Designing a minibinder for FliW

The target is flagellar assembly factor FliW from Myxococcota.

Target sequence: MIRIKSTRFGDVEVADEAVIEFDQGVFGFPREKEFVLLEHPDSDDFGYLQSTRTSWLAFPVMDATLLAPAYPVPSPSVIAEAAGLGDEELAMLLILIADAQGSIEVNLLAPLVIDLKTRRGAQVMLDPTRYSARFPLRKGSSSEAAHG

Starting binder sequence: SLEELEELEEEIEEAFENAEEGEDAEEAMEKLLKKMLELAKNFDGFDEEFAKEFAEDIEEALERLKKANSPALRMLYLLNHFDIFSDYVNEKLQ

Predicted starting complex, target first:
Amino acid sequence: MIRIKSTRFGDVEVADEAVIEFDQGVFGFPREKEFVLLEHPDSDDFGYLQSTRTSWLAFPVMDATLLAPAYPVPSPSVIAEAAGLGDEELAMLLILIADAQGSIEVNLLAPLVIDLKTRRGAQVMLDPTRYSARFPLRKGSSSEAAHG
Amino acid sequence: SLEELEELEEEIEEAFENAEEGEDAEEAMEKLLKKMLELAKNFDGFDEEFAKEFAEDIEEALERLKKANSPALRMLYLLNHFDIFSDYVNEKLQ
Repeated sequence: MIRIKSTRFGDVEVADEAVIEFDQGVFGFPREKEFVLLEHPDSDDFGYLQSTRTSWLAFPVMDATLLAPAYPVPSPSVIAEAAGLGDEELAMLLILIADAQGSIEVNLLAPLVIDLKTRRGAQVMLDPTRYSARFPLRKGSSSEAAHG
Repeated sequence: SLEELEELEEEIEEAFENAEEGEDAEEAMEKLLKKMLELAKNFDGFDEEFAKEFAEDIEEALERLKKANSPALRMLYLLNHFDIFSDYVNEKLQ
């Protein structure tokens, strides 16, 4: 068990095996290499990728499959191979961003791919002419699932 | 100050909108990262740990942007830093 500090969640204890290693960090934060996924207490649809070393650094994330089939990304295994990750048990997560009006946007341009078996992750930039870094996400599960 | 934060937020939103419309605002995005750095260093409401660590991350990001020639990468850096900065400041203002 390790204890981490989070400005959002306070003191949190997680198993040592819960740590995910991002060898190259996350875009903008290349020195931040160790994260854990924390579940949001009010929703199963998203959580937070919390730095184990930097208490104020956490990214709200959602499972990319919640946007399928409207999110035409190469398969997680292709992306994982390009990032040097294994491909047995993969999660693909998207960072959520609140705009100035409080609306939620999703970063489709740079998904996070996590090999759940090895606990290694990477953030990968896709083709910026095809994927938006600020894709609007409407509240209301059925409408978001059906949008193209 | 709160007024300075609100002005920064408006400038950042304009840069995002211009980038989404296909404009390459690389100089404007770099300038906004530097403004966030200055605000983080001088904002009396920030704790010392946040101000120091956030500034170090921005300085590292700026150094990497000098090596990268990609408008998309600059936008991703700005977006991630602004998102973290905005969340922290909003939590402090409550």

All structures and outcomes here come from comparing computed interfaces, and none is measured.

Does Leu76→Tyr + Tyr88→Leu in the binder weaken or strengthen its grip? It is predicted to weaken it. Leu76, on helix 4, nestles among the target's Phe27, Leu109, Ala110 and Met125, while Tyr88 rests against target Trp56. The candidate cannot be placed reliably, so its contacts are unknown and neither replacement can be blamed alone.

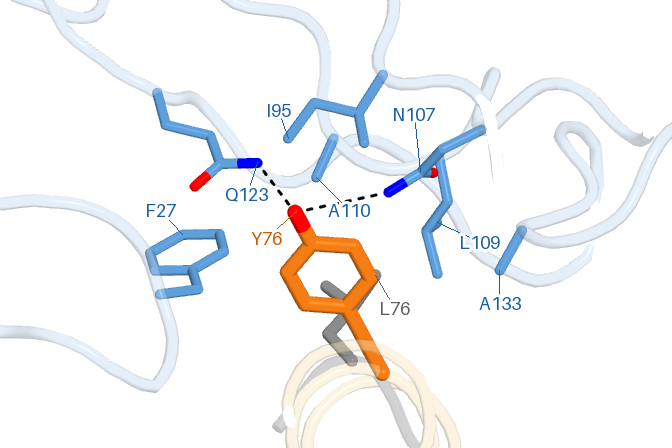
Leu76→Tyr near target Phe27, Leu109 and Ala110, with the old side chain gray, the new one orange and target residues blue. The close-ups each come from a single predicted structure, whose polar contacts are dashed; some don't hold up in repeat predictions, and the text doesn't count them.

Is Glu91→Leu likely to hurt the interaction? No, it should help greatly. Near the end of helix 4, Glu91 forms a salt bridge with target Arg8, whereas leucine lies against both Thr7 and Arg8. Nonpolar contact may suit this loop better than a second acid alongside binder Asp87. Elsewhere, binder Phe54 gains target Phe29, and binder Glu56 pairs with target Arg31. This candidate becomes the parent sequence.

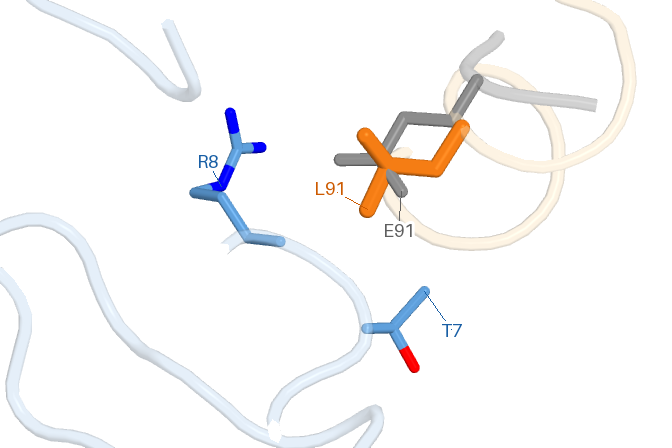
Glu91→Leu beside target Thr7 and Arg8.

Does Leu76→Phe sacrifice binding strength? Yes, the predicted loss is large, and no dependable binding arrangement emerges. Phenylalanine is hydrophobic too, so the likely trouble is fitting a broad, rigid ring into the space leucine occupies.

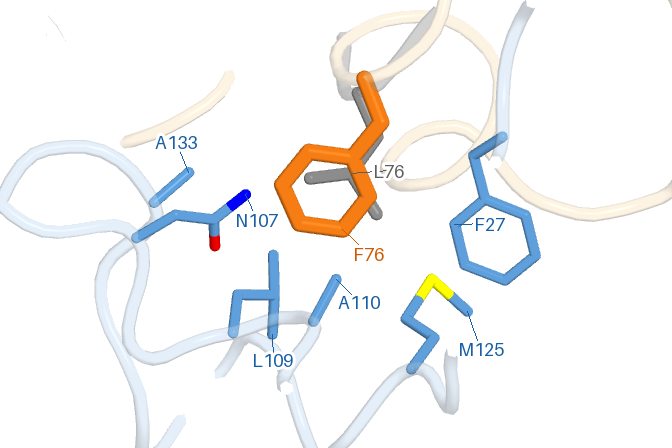
Leu76→Phe near target Phe27, Leu109, Ala110 and Met125.

Does Asn80→Trp loosen or tighten the grip? It is predicted to loosen it sharply. Asn80, midway along helix 4, hydrogen-bonds to the backbone of target Phe27 and sits by Phe59. The candidate's position on the target is uncertain, but tryptophan is probably too bulky to reproduce that close polar contact.

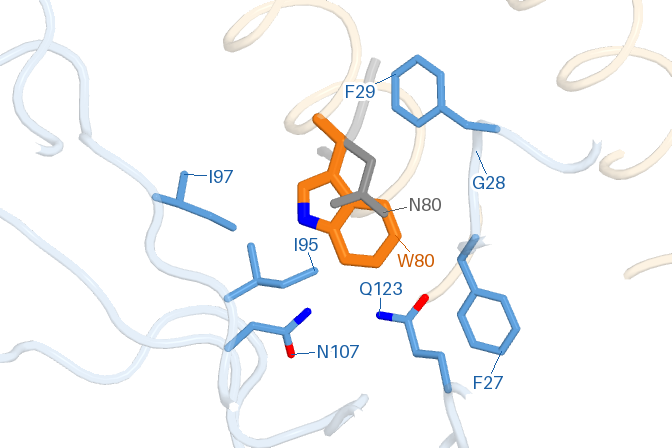
Asn80→Trp near target Phe27, Gly28 and Phe29.

Is Asp87→Tyr likely to harm the interaction? Yes, it likely does considerable harm. Tyrosine still touches target Arg8 but gives up aspartate's salt bridge, which may matter especially now that binder position 91 is uncharged. Binder Tyr88 gains contacts, while those from binder Phe54 to target Phe29 and binder Glu56 to target Arg31 disappear.

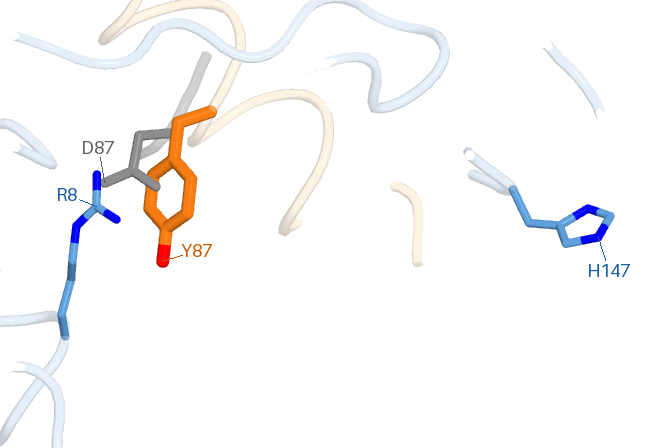
Asp87→Tyr with target Arg8 and His147.

Does Leu76→Trp cost binding strength? Yes, a great deal in the prediction. Tryptophan keeps target Phe27 but trades Leu109, Ala110 and Met125 for Ile95, Asn107 and Ala133, and helix 3 loses some contacts. With all three aromatic replacements faring poorly, tyrosine as part of a pair, this pocket appears to prefer leucine's smaller, branched shape.

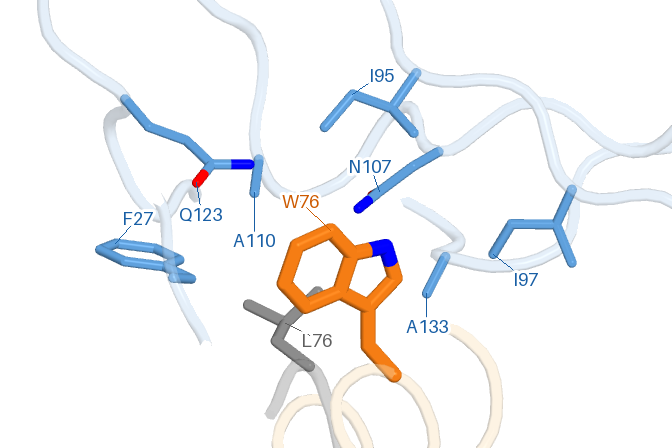
Leu76→Trp among target Phe27, Ile95, Asn107 and Ala133.

Does Glu53→Trp weaken or strengthen the hold? The modelled hold weakens. Glu53, on helix 3, lies against target Trp56 and hydrogen-bonds to it. Tryptophan loses that bond but touches target Phe29, Thr54, Trp56 and Leu57 and bonds to Glu32. Meanwhile binder Phe54 loses target Phe29 and Trp56, suggesting that the new ring displaces useful packing.

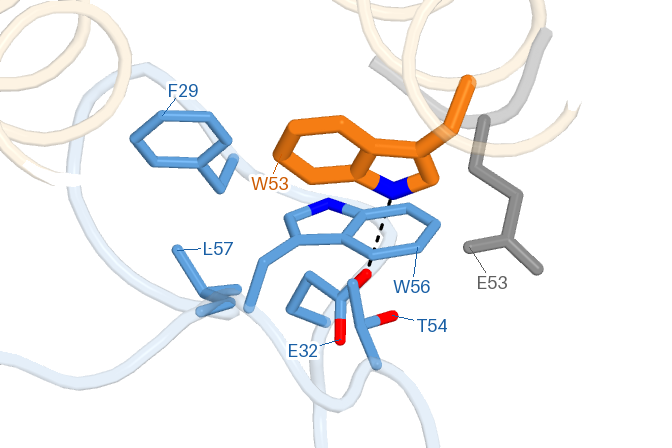
Glu53→Trp among target Phe29, Glu32, Thr54, Trp56 and Leu57.

Is Glu13→Leu likely to hurt the interaction? No, it probably stays about the same. On helix 1, a salt bridge to target Arg134 gives way to nonpolar contact with the same residue, apparently an even exchange. The parent sequence keeps Glu13.

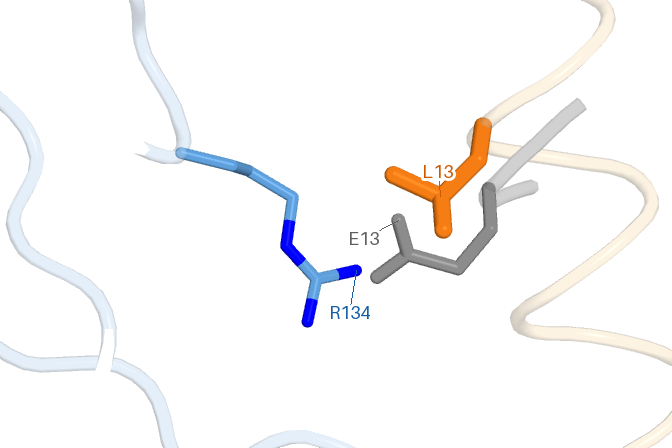
Glu13→Leu beside target Arg134, with the old binder laid onto the new pose.

Does His81→Leu sacrifice binding strength? No, predicted strength improves. Histidine, on helix 4, hydrogen-bonds to the backbone of target Gly28 and touches Gly28 and Phe29. Leucine touches both without the bond, so a hydrophobic side chain seems worth more here than a polar one. Leu81 joins Leu91 in the parent sequence.

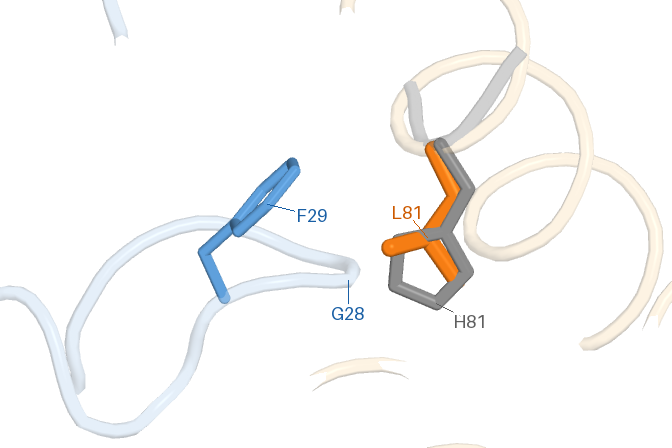
His81→Leu against target Gly28 and Phe29.

Does Phe16→Tyr + Asp57→Arg weaken or strengthen the grip? It is predicted to strengthen it. On helix 1, Phe16 leans on target Arg134, whereas tyrosine hydrogen-bonds to Ser132 and the Ala133 backbone. On helix 3, Asp57 pairs with target Arg31 but lies near the like-charged Glu32. Arginine instead forms a salt bridge with Glu32, bonds to Thr54 and adds Trp56 to the existing Phe29 contact. Either replacement could account for the gain, and both enter the parent sequence.

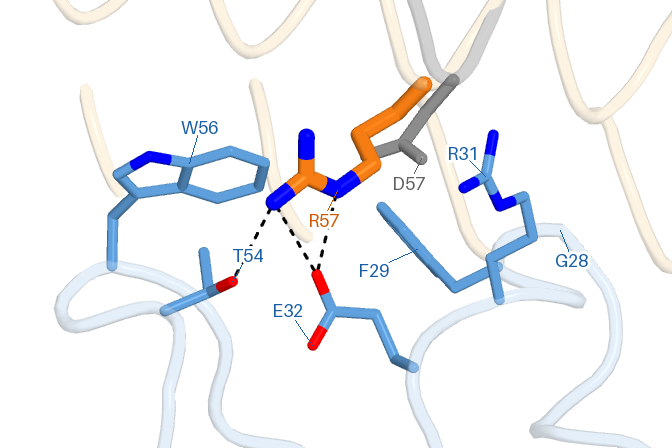
Asp57→Arg near target Phe29, Arg31, Glu32, Thr54 and Trp56.

Is Glu13→Ile + Ser86→Arg likely to damage the interaction? No, little change is expected. Ile13 has no lasting target contact, and Arg86, replacing a helix 4 serine that also had none, brings positive charge close to target Arg134. Binder Glu9 and Asp83 now form salt bridges with Arg134, perhaps compensating, although binder Tyr16 loses its bond to target Ser132. Neither replacement is kept.

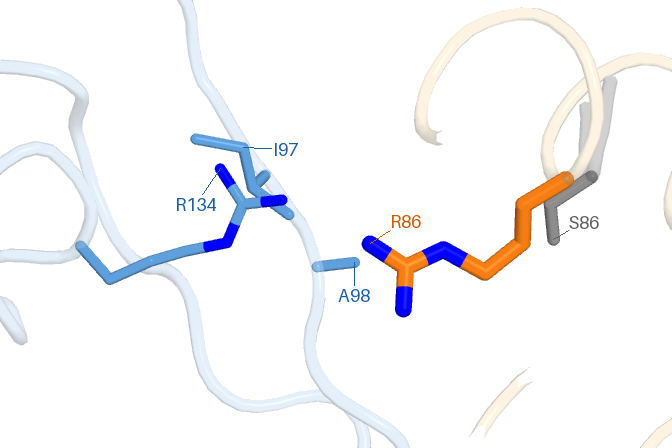
Ser86→Arg near target Ile97, Ala98 and Arg134.

Does Glu13→Ile alone give up binding strength? Yes, predicted strength falls. Isoleucine touches target Arg134 without a salt bridge, and binder Tyr88 loses target Thr7. Leucine was tolerated in an earlier parent sequence, so lost charge is an incomplete explanation. Isoleucine's poorer fit to helices may contribute, with Arg86 apparently offsetting the cost in the previous candidate.

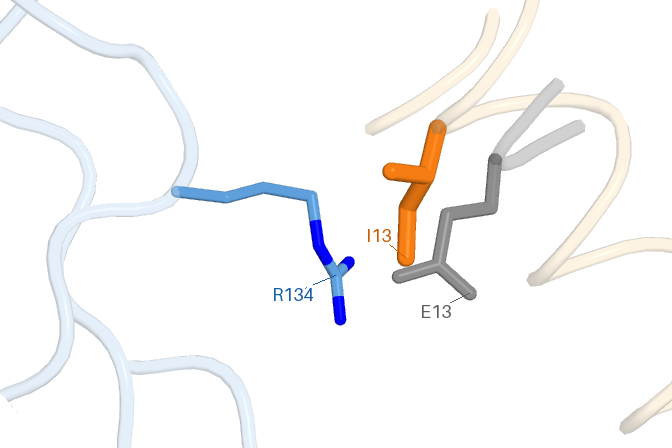
Glu13→Ile beside target Arg134.

Does Leu73→Lys loosen or tighten the hold? The computed hold loosens. Both side chains reach from helix 4 to target Phe27, so the contacts alone do not explain this. A charged lysine is plausibly a poorer cover for that hydrophobic ring.

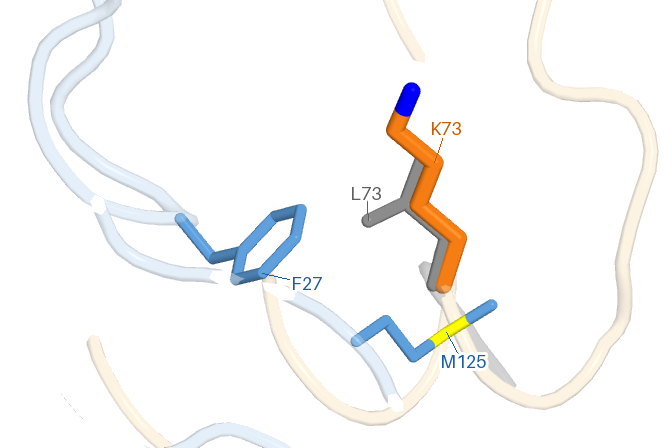
Leu73→Lys near target Phe27 and Met125.

Is Ala61→Val + Leu73→Lys likely to hurt the interaction? Yes, it probably does. On helix 3, Ala61 only grazes target Gly28 and Pro30. Valine settles against Gly28, but binder Leu81 loses that same contact. Lys73 again touches target Phe27, and since it is unfavorable alone, valine evidently fails to rescue it.

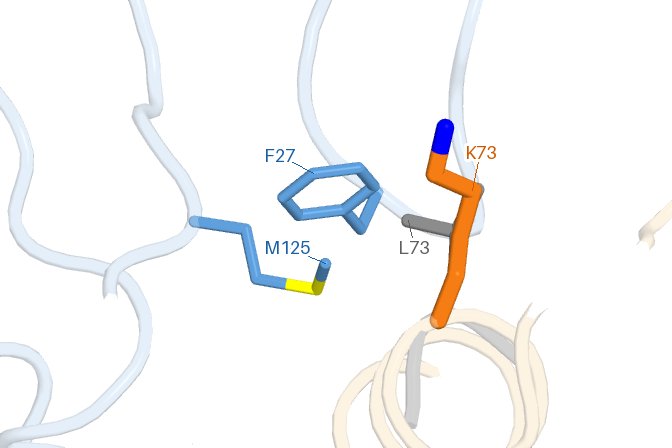
Leu73→Lys, from the paired candidate, near target Phe27 and Met125.

Does Glu60→Asp + Ser86→Arg sacrifice binding strength? No, predicted strength is essentially preserved. The shorter acid on helix 3 retains the salt bridge to target Arg31. Arg86 gains a hydrogen bond to the backbone of target Ala98, while binder Glu9 loses one to Ala100, possibly cancelling the benefit. The parent sequence stands.

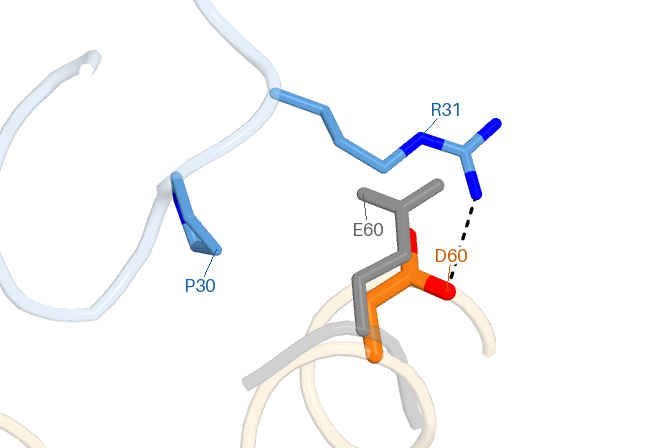
Glu60→Asp beside target Pro30 and Arg31.

The best design carries Phe16→Tyr + Asp57→Arg + His81→Leu + Glu91→Leu. It is predicted to bind far better than the starting binder, and its interface is modelled with confidence.

Final binder sequence: SLEELEELEEEIEEAYENAEEGEDAEEAMEKLLKKMLELAKNFDGFDEEFAKEFAERIEEALERLKKANSPALRMLYLLNLFDIFSDYVNLKLQ

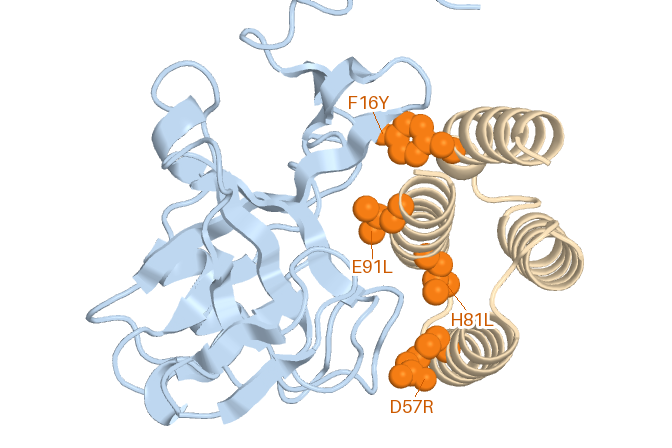
The whole final complex, with the target pale blue, the binder pale orange and side chains that differ from the start as orange spheres.

The predictions favor a binder whose helix 4 covers the target's hydrophobic surface with moderately sized side chains: Leu73 on Phe27, Leu76 in the pocket of Phe27, Leu109, Ala110 and Met125, and Leu81 on Gly28 and Phe29. Among them, a small polar Asn80 bonds to the target backbone. Binder Phe50, Phe54, Ile84 and Tyr88 surround target Trp56, although their individual contributions are untested.

Around this core, the predictions favor matching the target's charges. Its Arg8 suits an acid at binder position 87 together with leucine at 91, and its Arg31 accepts either acid at 60. Binder Arg57, facing target Glu32, and Tyr16, bonding to target Ser132 and Ala133, are favored as a pair. Target Arg134 accepts glutamate or leucine at 13. The replacements to avoid, on these predictions, are aromatic rings at 76, tryptophan at 53 or 80, tyrosine at 87, lysine at 73 and isoleucine alone at 13.